Researcher: A tryptophan on a strand marks the site on our target, a DUF4176 domain-containing protein from Erysipelotrichaceae.

Target: MKQTPEWLPLGSVVTLKEGSKKLMTVGRIQRGGDDILYDYAGVLWPEGMIRSDRLYLFNHDDIDLLWYVGMQDQEEFGFRRVLEEQYDTLHE

Starting minibinder: MSLADRLLAAGSKFEDDEVYGGLASHARLAVKYLRDPELFKNPRKKEALTAFLAQLMGLAERFQSQVSESDPFYADFSRLRGSIREIEDELAAN

Modelled complex:
Amino acid sequence: MKQTPEWLPLGSVVTLKEGSKKLMTVGRIQRGGDDILYDYAGVLWPEGMIRSDRLYLFNHDDIDLLWYVGMQDQEEFGFRRVLEEQYDTLHE
Amino acid sequence: MSLADRLLAAGSKFEDDEVYGGLASHARLAVKYLRDPELFKNPRKKEALTAFLAQLMGLAERFQSQVSESDPFYADFSRLRGSIREIEDELAAN
């Protein structure tokens, strides 16, 4: 059993516990205006970035449903190690 | 052995493979939602898992179509597809 959440690749489609609208992941480890780090940044699915300043910030535990997993290849797996290292450093 | 256990075992055969490792990751994610005790009580949960499994099935089918029956992974693809099919049948029946 994994103790840490498995990172979703960019282009994954989810629904959050606090809403019903689908979001697509477009960023990971994103700082909000409140100086808080979030696991993900998303845009509305399927609309995309209708307004350039409209990002939805959320964490793995906020996710209710997973509809689609984005592309996963060796570049994604390699970058996931960077994300894990950065995450550990920022949450020491 | 539960449907979730069979899917996890079938997907684990691809763990750490440079090309097919995404199937293991997909399978682990699917198992998380398959083990949700509210799965059959919430139509949206069933709908989301159905879509997610269709994606996983399509990936497994595509990879298998690109190799010969002599490929070391050929049987592993068949087992993964079979495990996914069993779950798809269960979702359709409930």
């Amino acid at each position: 059993m994994k103790q840490t959440p498995e990172w979703l690749p960019l282009g994954s489609v989810v629904t959050l516990k606090e809403g019903s609208k689908k979001l697509m992941t477009v960023g990971r480890i994103q700082r909000g205006g409140d100086d808080i780090l979030y696991d993900y940044a998303g845009v509305l699915w399927p609309e995309g970035m209708i307004r350039s300043d409209r990002l939805y910030l959320f964490n793995h535990d906020d996710i209710d449903l997973l509809w689609y997993v984005g592309m996963q290849d060796q570049e994604e797996f390699g970058f996931r190690r960077v994300l894990e290292e950065q995450y550990d450093t920022l949450h020491e | 052995m539960s449907l979730a256990d069979r899917l996890l075992a079938a997907g684990s055969k691809f763990e750490d493979d440079e090309v097919y490792g995404g199937l293991a990751s997909h399978a682990r994610l699917a198992v998380k939602y398959l083990r949700d005790p509210e799965l059959f009580k919430n139509p949206r949960k069933k709908e989301a898992l159905t879509a997610f499994l269709a994606q996983l099935m399509g990936l497994a089918e595509r990879f298998q179509s690109q190799v010969s029956e002599s490929d070391p992974f050929y049987a592993d693809f068949s087992r993964l597809r079979g495990s996914i099919r069993e779950i798809e049948d269960e979702l359709a029946a409930n």

How do they meet?

Modeller: Binder helices 2 and 3 lie against the target strand bearing Trp67 and nearby loops. All structures and outcomes here are computed, and none is confirmed by experiment.

Researcher: What does H26D/R44E do? Binder His26, in helix 2, touches target Val69, while Arg44, in helix 3, meets target Trp67 and the Ser20 backbone.

Modeller: Predicted binding is about unchanged, so the start remains the running best. In a shifted pose, Asp26 hydrogen-bonds to target Gln72 and forms a salt bridge with Arg80, while Glu44 lies against target Leu65 and Trp67. Gains and losses may cancel.

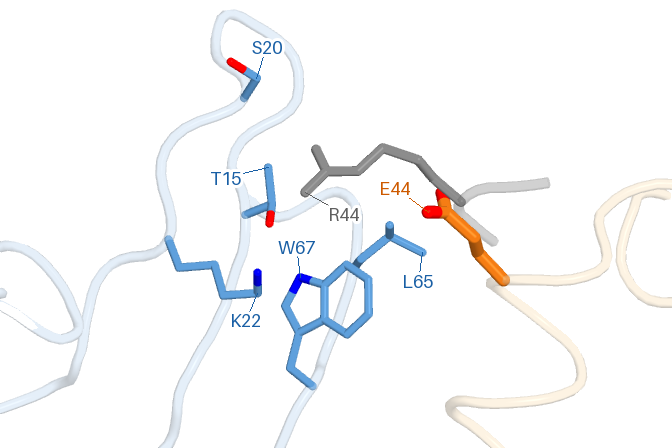
R44E near target Ser20, Leu65 and Trp67, with the old side chain gray, the new one orange and target residues blue. In every panel, a dashed line is a polar contact in that particular model; the discussion ignores those that don't recur across predictions.

Researcher: And H26D/A48R? Ala48, in helix 3, sits against target Leu65 and Trp67.

Modeller: Predicted affinity rises sharply, and both mutations are kept. The pose shifts, and Asp26 again pairs with target Arg80. Arg48 lies along target Leu65 to Trp67 and hydrogen-bonds to the Trp67 backbone. Its long stem and donor tip probably suit this strand, though neither mutation is tested alone.

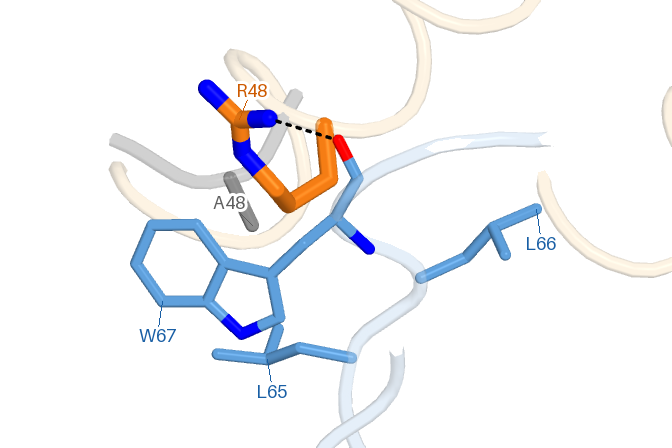
A48R beside target Leu65, Leu66 and Trp67.

Researcher: Binder Val19, in a loop, now touches target Gln74. What about V19G?

Modeller: Predicted binding is improved, making this the running best. Gly19 only grazes the target, but binder Tyr20 now reaches Gln74. A more flexible loop may let that ring settle.

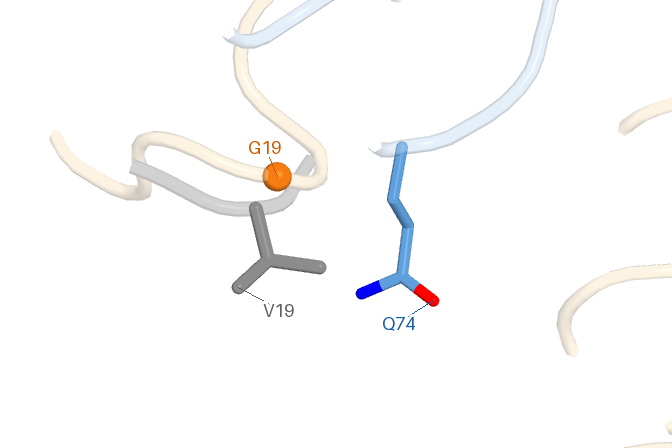
V19G beside target Gln74.

Researcher: How does L59S/R62K fare? In helix 3, Leu59 rests on target Gln72 and Phe77, and Arg62 hydrogen-bonds to the Gln72 backbone.

Modeller: Predicted affinity falls steeply. Ser59 hydrogen-bonds to Gln72 but leaves Phe77, and Lys62 has no lasting partner. One new polar contact apparently cannot replace the nonpolar cover and the backbone bond.

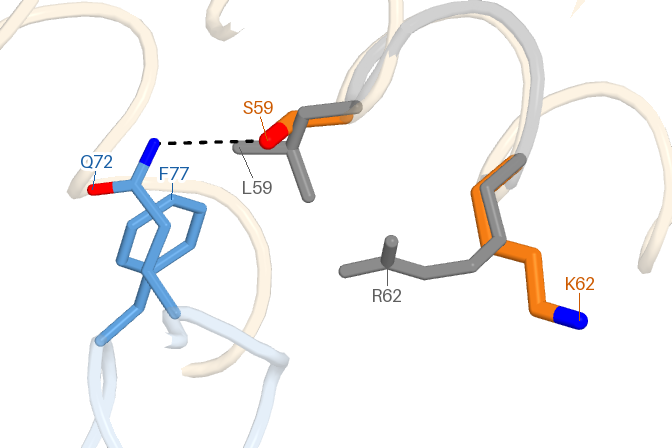
L59S/R62K beside target Gln72 and Phe77.

Researcher: Take Y20A/Q55F. Tyr20, in helix 2, touches target Gln74. Gln55, in helix 3, meets target Tyr68 and Val69 and hydrogen-bonds to the latter's backbone.

Modeller: The pair is predicted to weaken binding greatly. The binder docks differently, with Phe55 against target Leu16, Glu18 and Gly19, and Ala20 scarcely engaged. Losing both the tyrosine ring and the glutamine amide may undo the earlier pose.

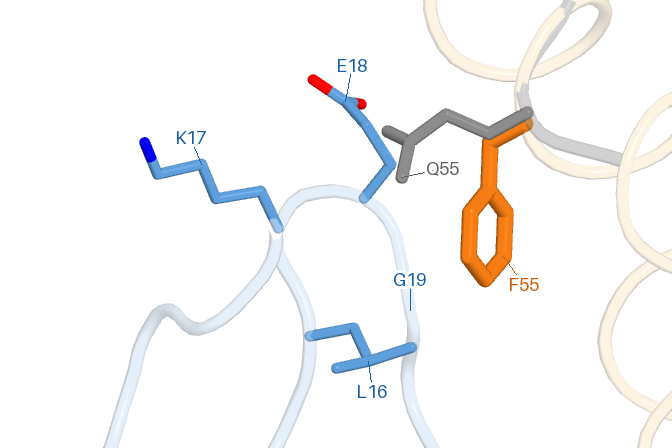
Q55F near target Leu16, Glu18 and Gly19, with the old binder laid onto the new pose.

Researcher: What of Y33L/Q55L, which also replaces a helix 2 ring lying on target Leu66?

Modeller: Predicted binding is much reduced. Leu33 makes no consistent contact, and Leu55 touches target Val69 without the backbone bond. Leucine seems to lack the reach for one position and the polar tip for the other.

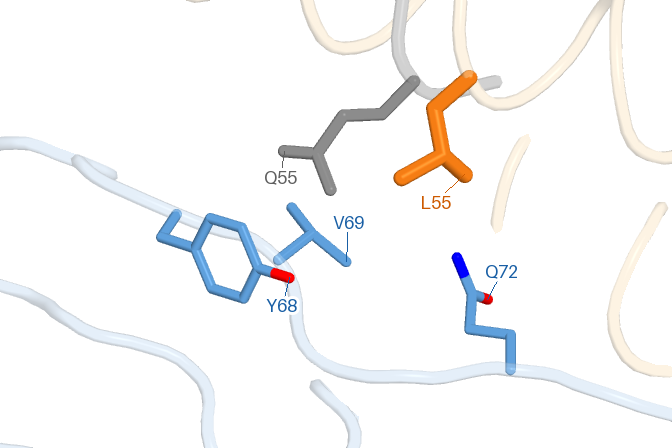
Q55L beside target Tyr68, Val69 and Gln72.

Researcher: D26N/R48A alters the partners of target Arg80 and the Trp67 backbone. What follows?

Modeller: Predicted affinity falls a long way. Neutral Asn26 still bonds to target Gln72 but loses the salt bridge. Ala48 touches target Leu65 and Trp67 without bonding to the backbone. Either polar loss could contribute.

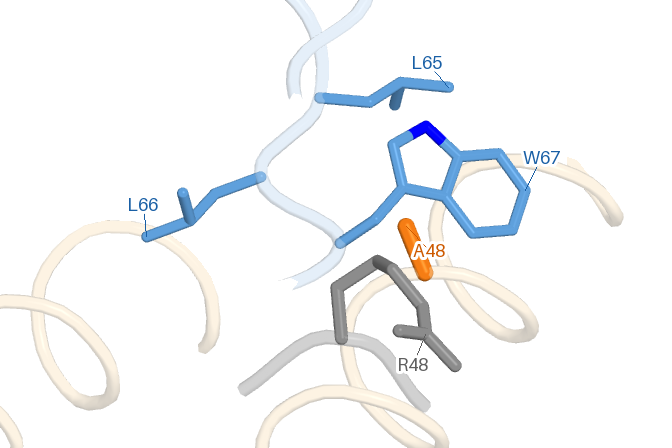
R48A beside target Leu65, Leu66 and Trp67.

Researcher: And L23Y, where the helix 2 leucine leans on target Phe77?

Modeller: Predicted binding is essentially unchanged, and the candidate is not kept. Tyr23 also meets Phe77, while binder Arg62 loses its bond to target Gln72. Either side chain seems able to cover the target ring.

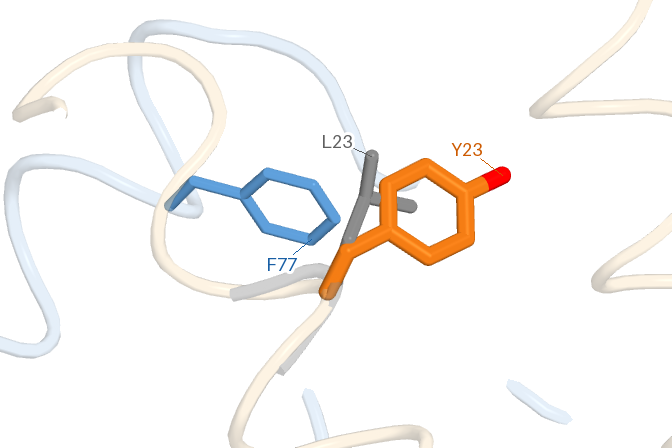
L23Y beside target Phe77.

Researcher: Y20G/Q55D returns to the residues touching target Gln74, Tyr68 and Val69. What happens?

Modeller: Predicted affinity falls heavily. No reliable arrangement of the complex emerges, so contacts cannot explain the result. In general, glycine offers no side chain for packing, and aspartate cannot donate a hydrogen bond as glutamine does.

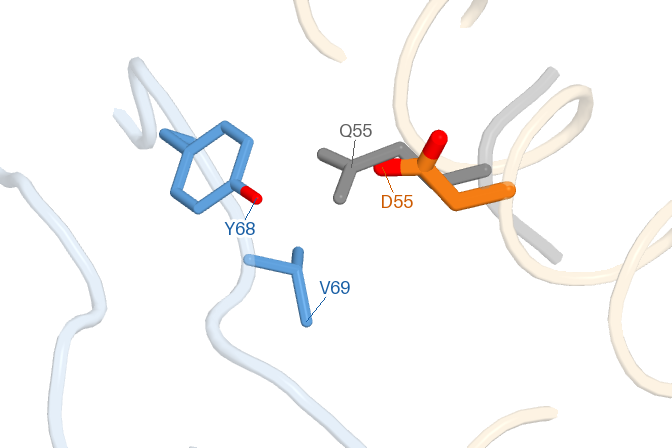
Q55D with target Tyr68 and Val69.

Researcher: What about R48A/A60V? Arg48 holds the target strand, while Ala60, also in helix 3, has no regular target partner.

Modeller: Predicted binding is reduced. Ala48 only brushes target Leu65 and Leu66, and Val60 stays unengaged. Losing arginine's reach is the likelier cause, although valine could affect the helix.

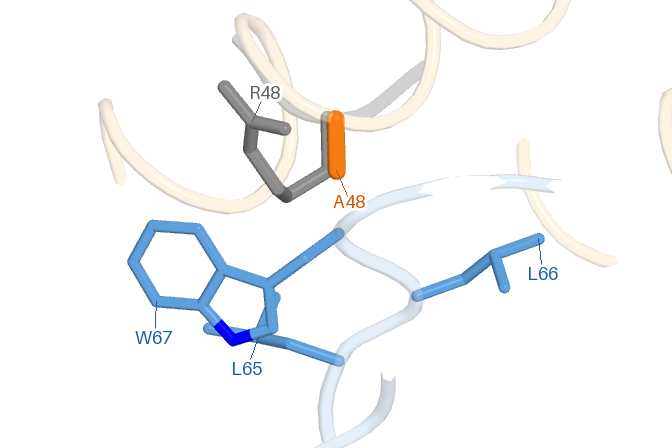
R48A near target Leu65, Leu66 and Trp67.

Researcher: Binder Glu18, in the loop, touches target Arg81 and shares a backbone hydrogen bond with target Gly78. How does E18M do?

Modeller: It leaves predicted binding about level, so Glu18 stays. Met18 lies against both target residues, suggesting that a negative charge is dispensable here.

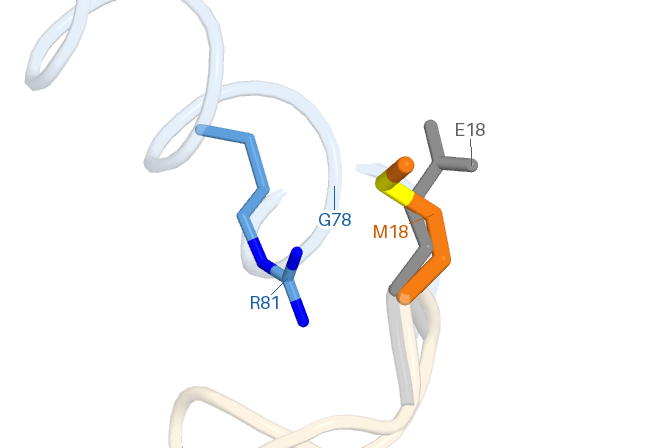
E18M beside target Gly78 and Arg81.

Researcher: And E18L/R48W, changing that loop residue along with the arginine on target Leu65 and Trp67?

Modeller: This is predicted to weaken binding substantially. Leu18 still meets target Gly78 and Arg81. Trp48 touches target Leu66 and Trp67 without the backbone bond, and binder Phe52, Gln55 and Arg62 lose contacts. The bulky ring may unseat helix 3.

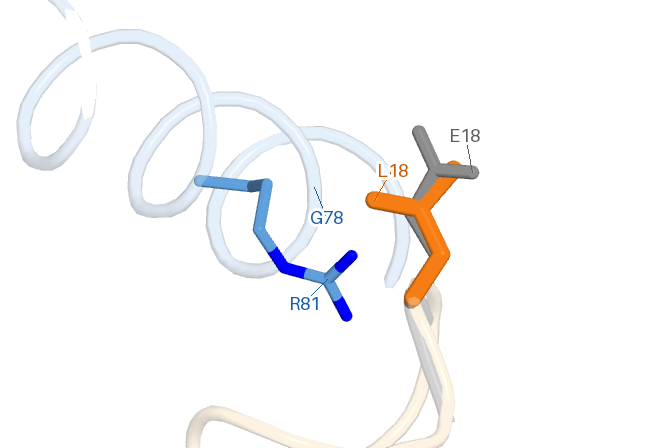
E18L beside target Gly78 and Arg81.

Researcher: Consider G22L/F63M. Gly22, in helix 2, skims target Phe77 and Arg80. Phe63, in helix 3, covers target Asp73, Gln74 and Phe77.

Modeller: Predicted binding is greatly reduced. Leu22 reaches target Gln72, Asp73 and Phe77, but Met63 disengages. Binder Tyr20 and Leu23 lose their packing, and Asp26 its salt bridge. Crowding by leucine, loss of the ring, or both may be responsible.

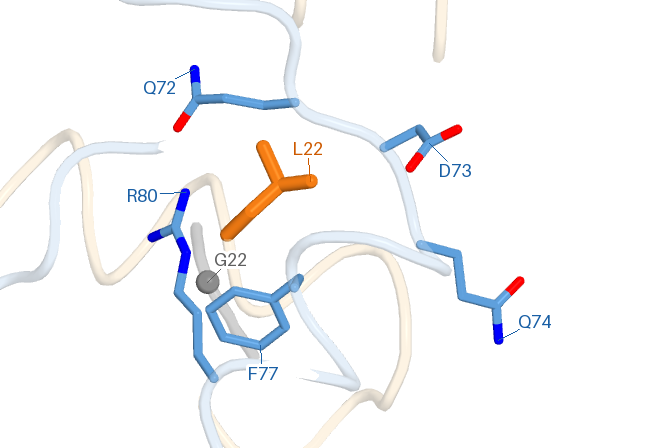
G22L among target Gln72, Asp73, Gln74, Phe77 and Arg80.

Researcher: What does R44A/R48E give? Both arginines lie on target Leu65 and Trp67.

Modeller: Predicted affinity falls sharply. Ala44 hardly reaches the target, and Glu48 bonds to the backbone of target Leu66 instead of Trp67. Binder Phe52 and Gln55 also lose contacts. Swapping a donor for an acceptor may misalign the helix.

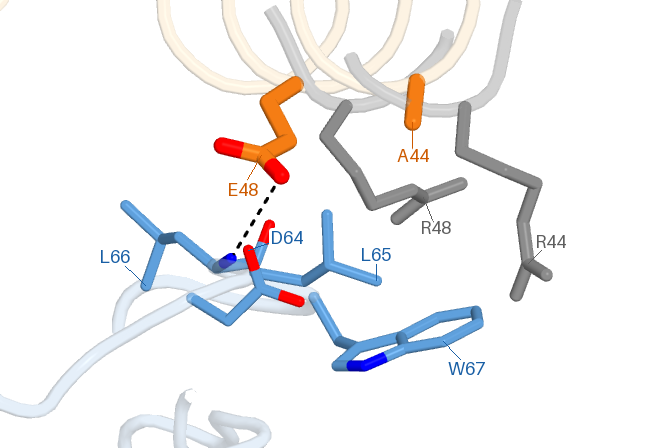
R44A/R48E beside target Asp64, Leu65, Leu66 and Trp67.

Researcher: And F52Y, at the helix 3 ring spanning target Leu66 and Val69?

Modeller: Predicted binding is practically unchanged, so Phe52 remains. Tyr52 keeps both contacts, and its hydroxyl appears to add little.

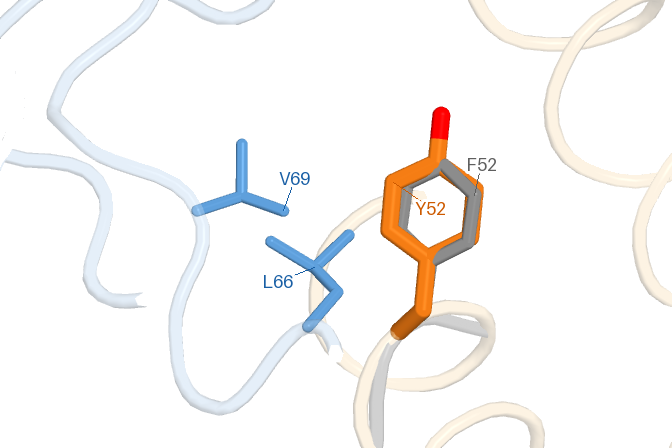
F52Y beside target Leu66 and Val69.

Researcher: How about R44E/E88R? Arg44 touches target Leu65 and Trp67, and Glu88, in helix 4, has no persistent target contact.

Modeller: Predicted affinity rises, and both mutations are kept. Glu44 retains only target Leu65 and Arg88 finds no partner, so the contacts do not explain the gain. R44E brought no net benefit alongside H26D earlier, and neither mutation can take sole credit.

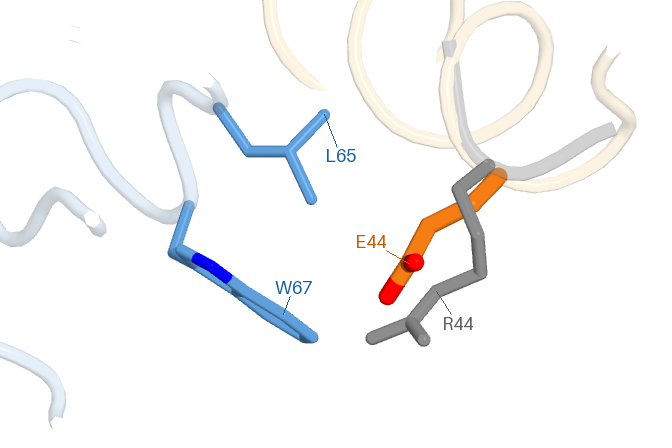
R44E beside target Leu65 and Trp67.

Researcher: Which design is best overall?

Modeller: The one carrying V19G/H26D/R44E/A48R/E88R, whose predicted binding is greatly improved over the start, with a confidently modelled interface.

Its sequence: MSLADRLLAAGSKFEDDEGYGGLASDARLAVKYLRDPELFKNPEKKERLTAFLAQLMGLAERFQSQVSESDPFYADFSRLRGSIREIRDELAAN

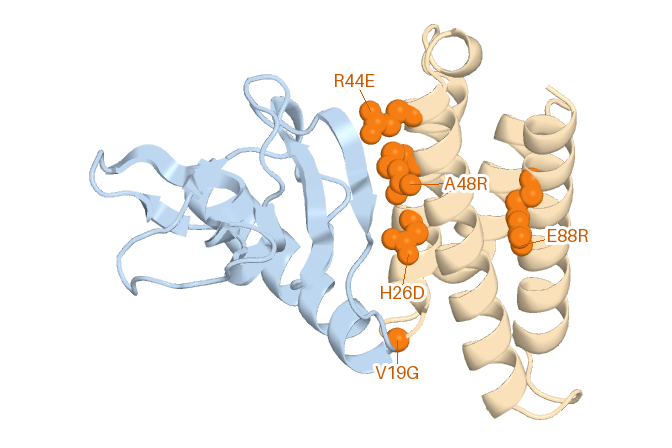
The final complex, with the target pale blue, the binder pale orange and side chains that differ from the start as orange spheres.

Researcher: What does this target want from a binder?

Modeller: The predictions favor long polar side chains that both pack and bond to its backbone: binder Arg48 at target Trp67, and Gln55 at target Val69. They also favor complementary charges, with Asp26 facing target Arg80. Nonpolar cover comes from binder Leu23, Leu59 and Phe63 around target Phe77, and from binder Tyr33 and Phe52 on target Leu66. Glycine is preferred at binder position 19, next to Tyr20 on target Gln74, while binder Met18, Tyr23 and Tyr52 are tolerated.

The predictions disfavor candidates with alanine, tryptophan or glutamate at binder position 48, phenylalanine, leucine or aspartate at 55, bulk at 22, or less cover over target Phe77. Those warnings all come from paired mutations, so each position's share remains uncertain.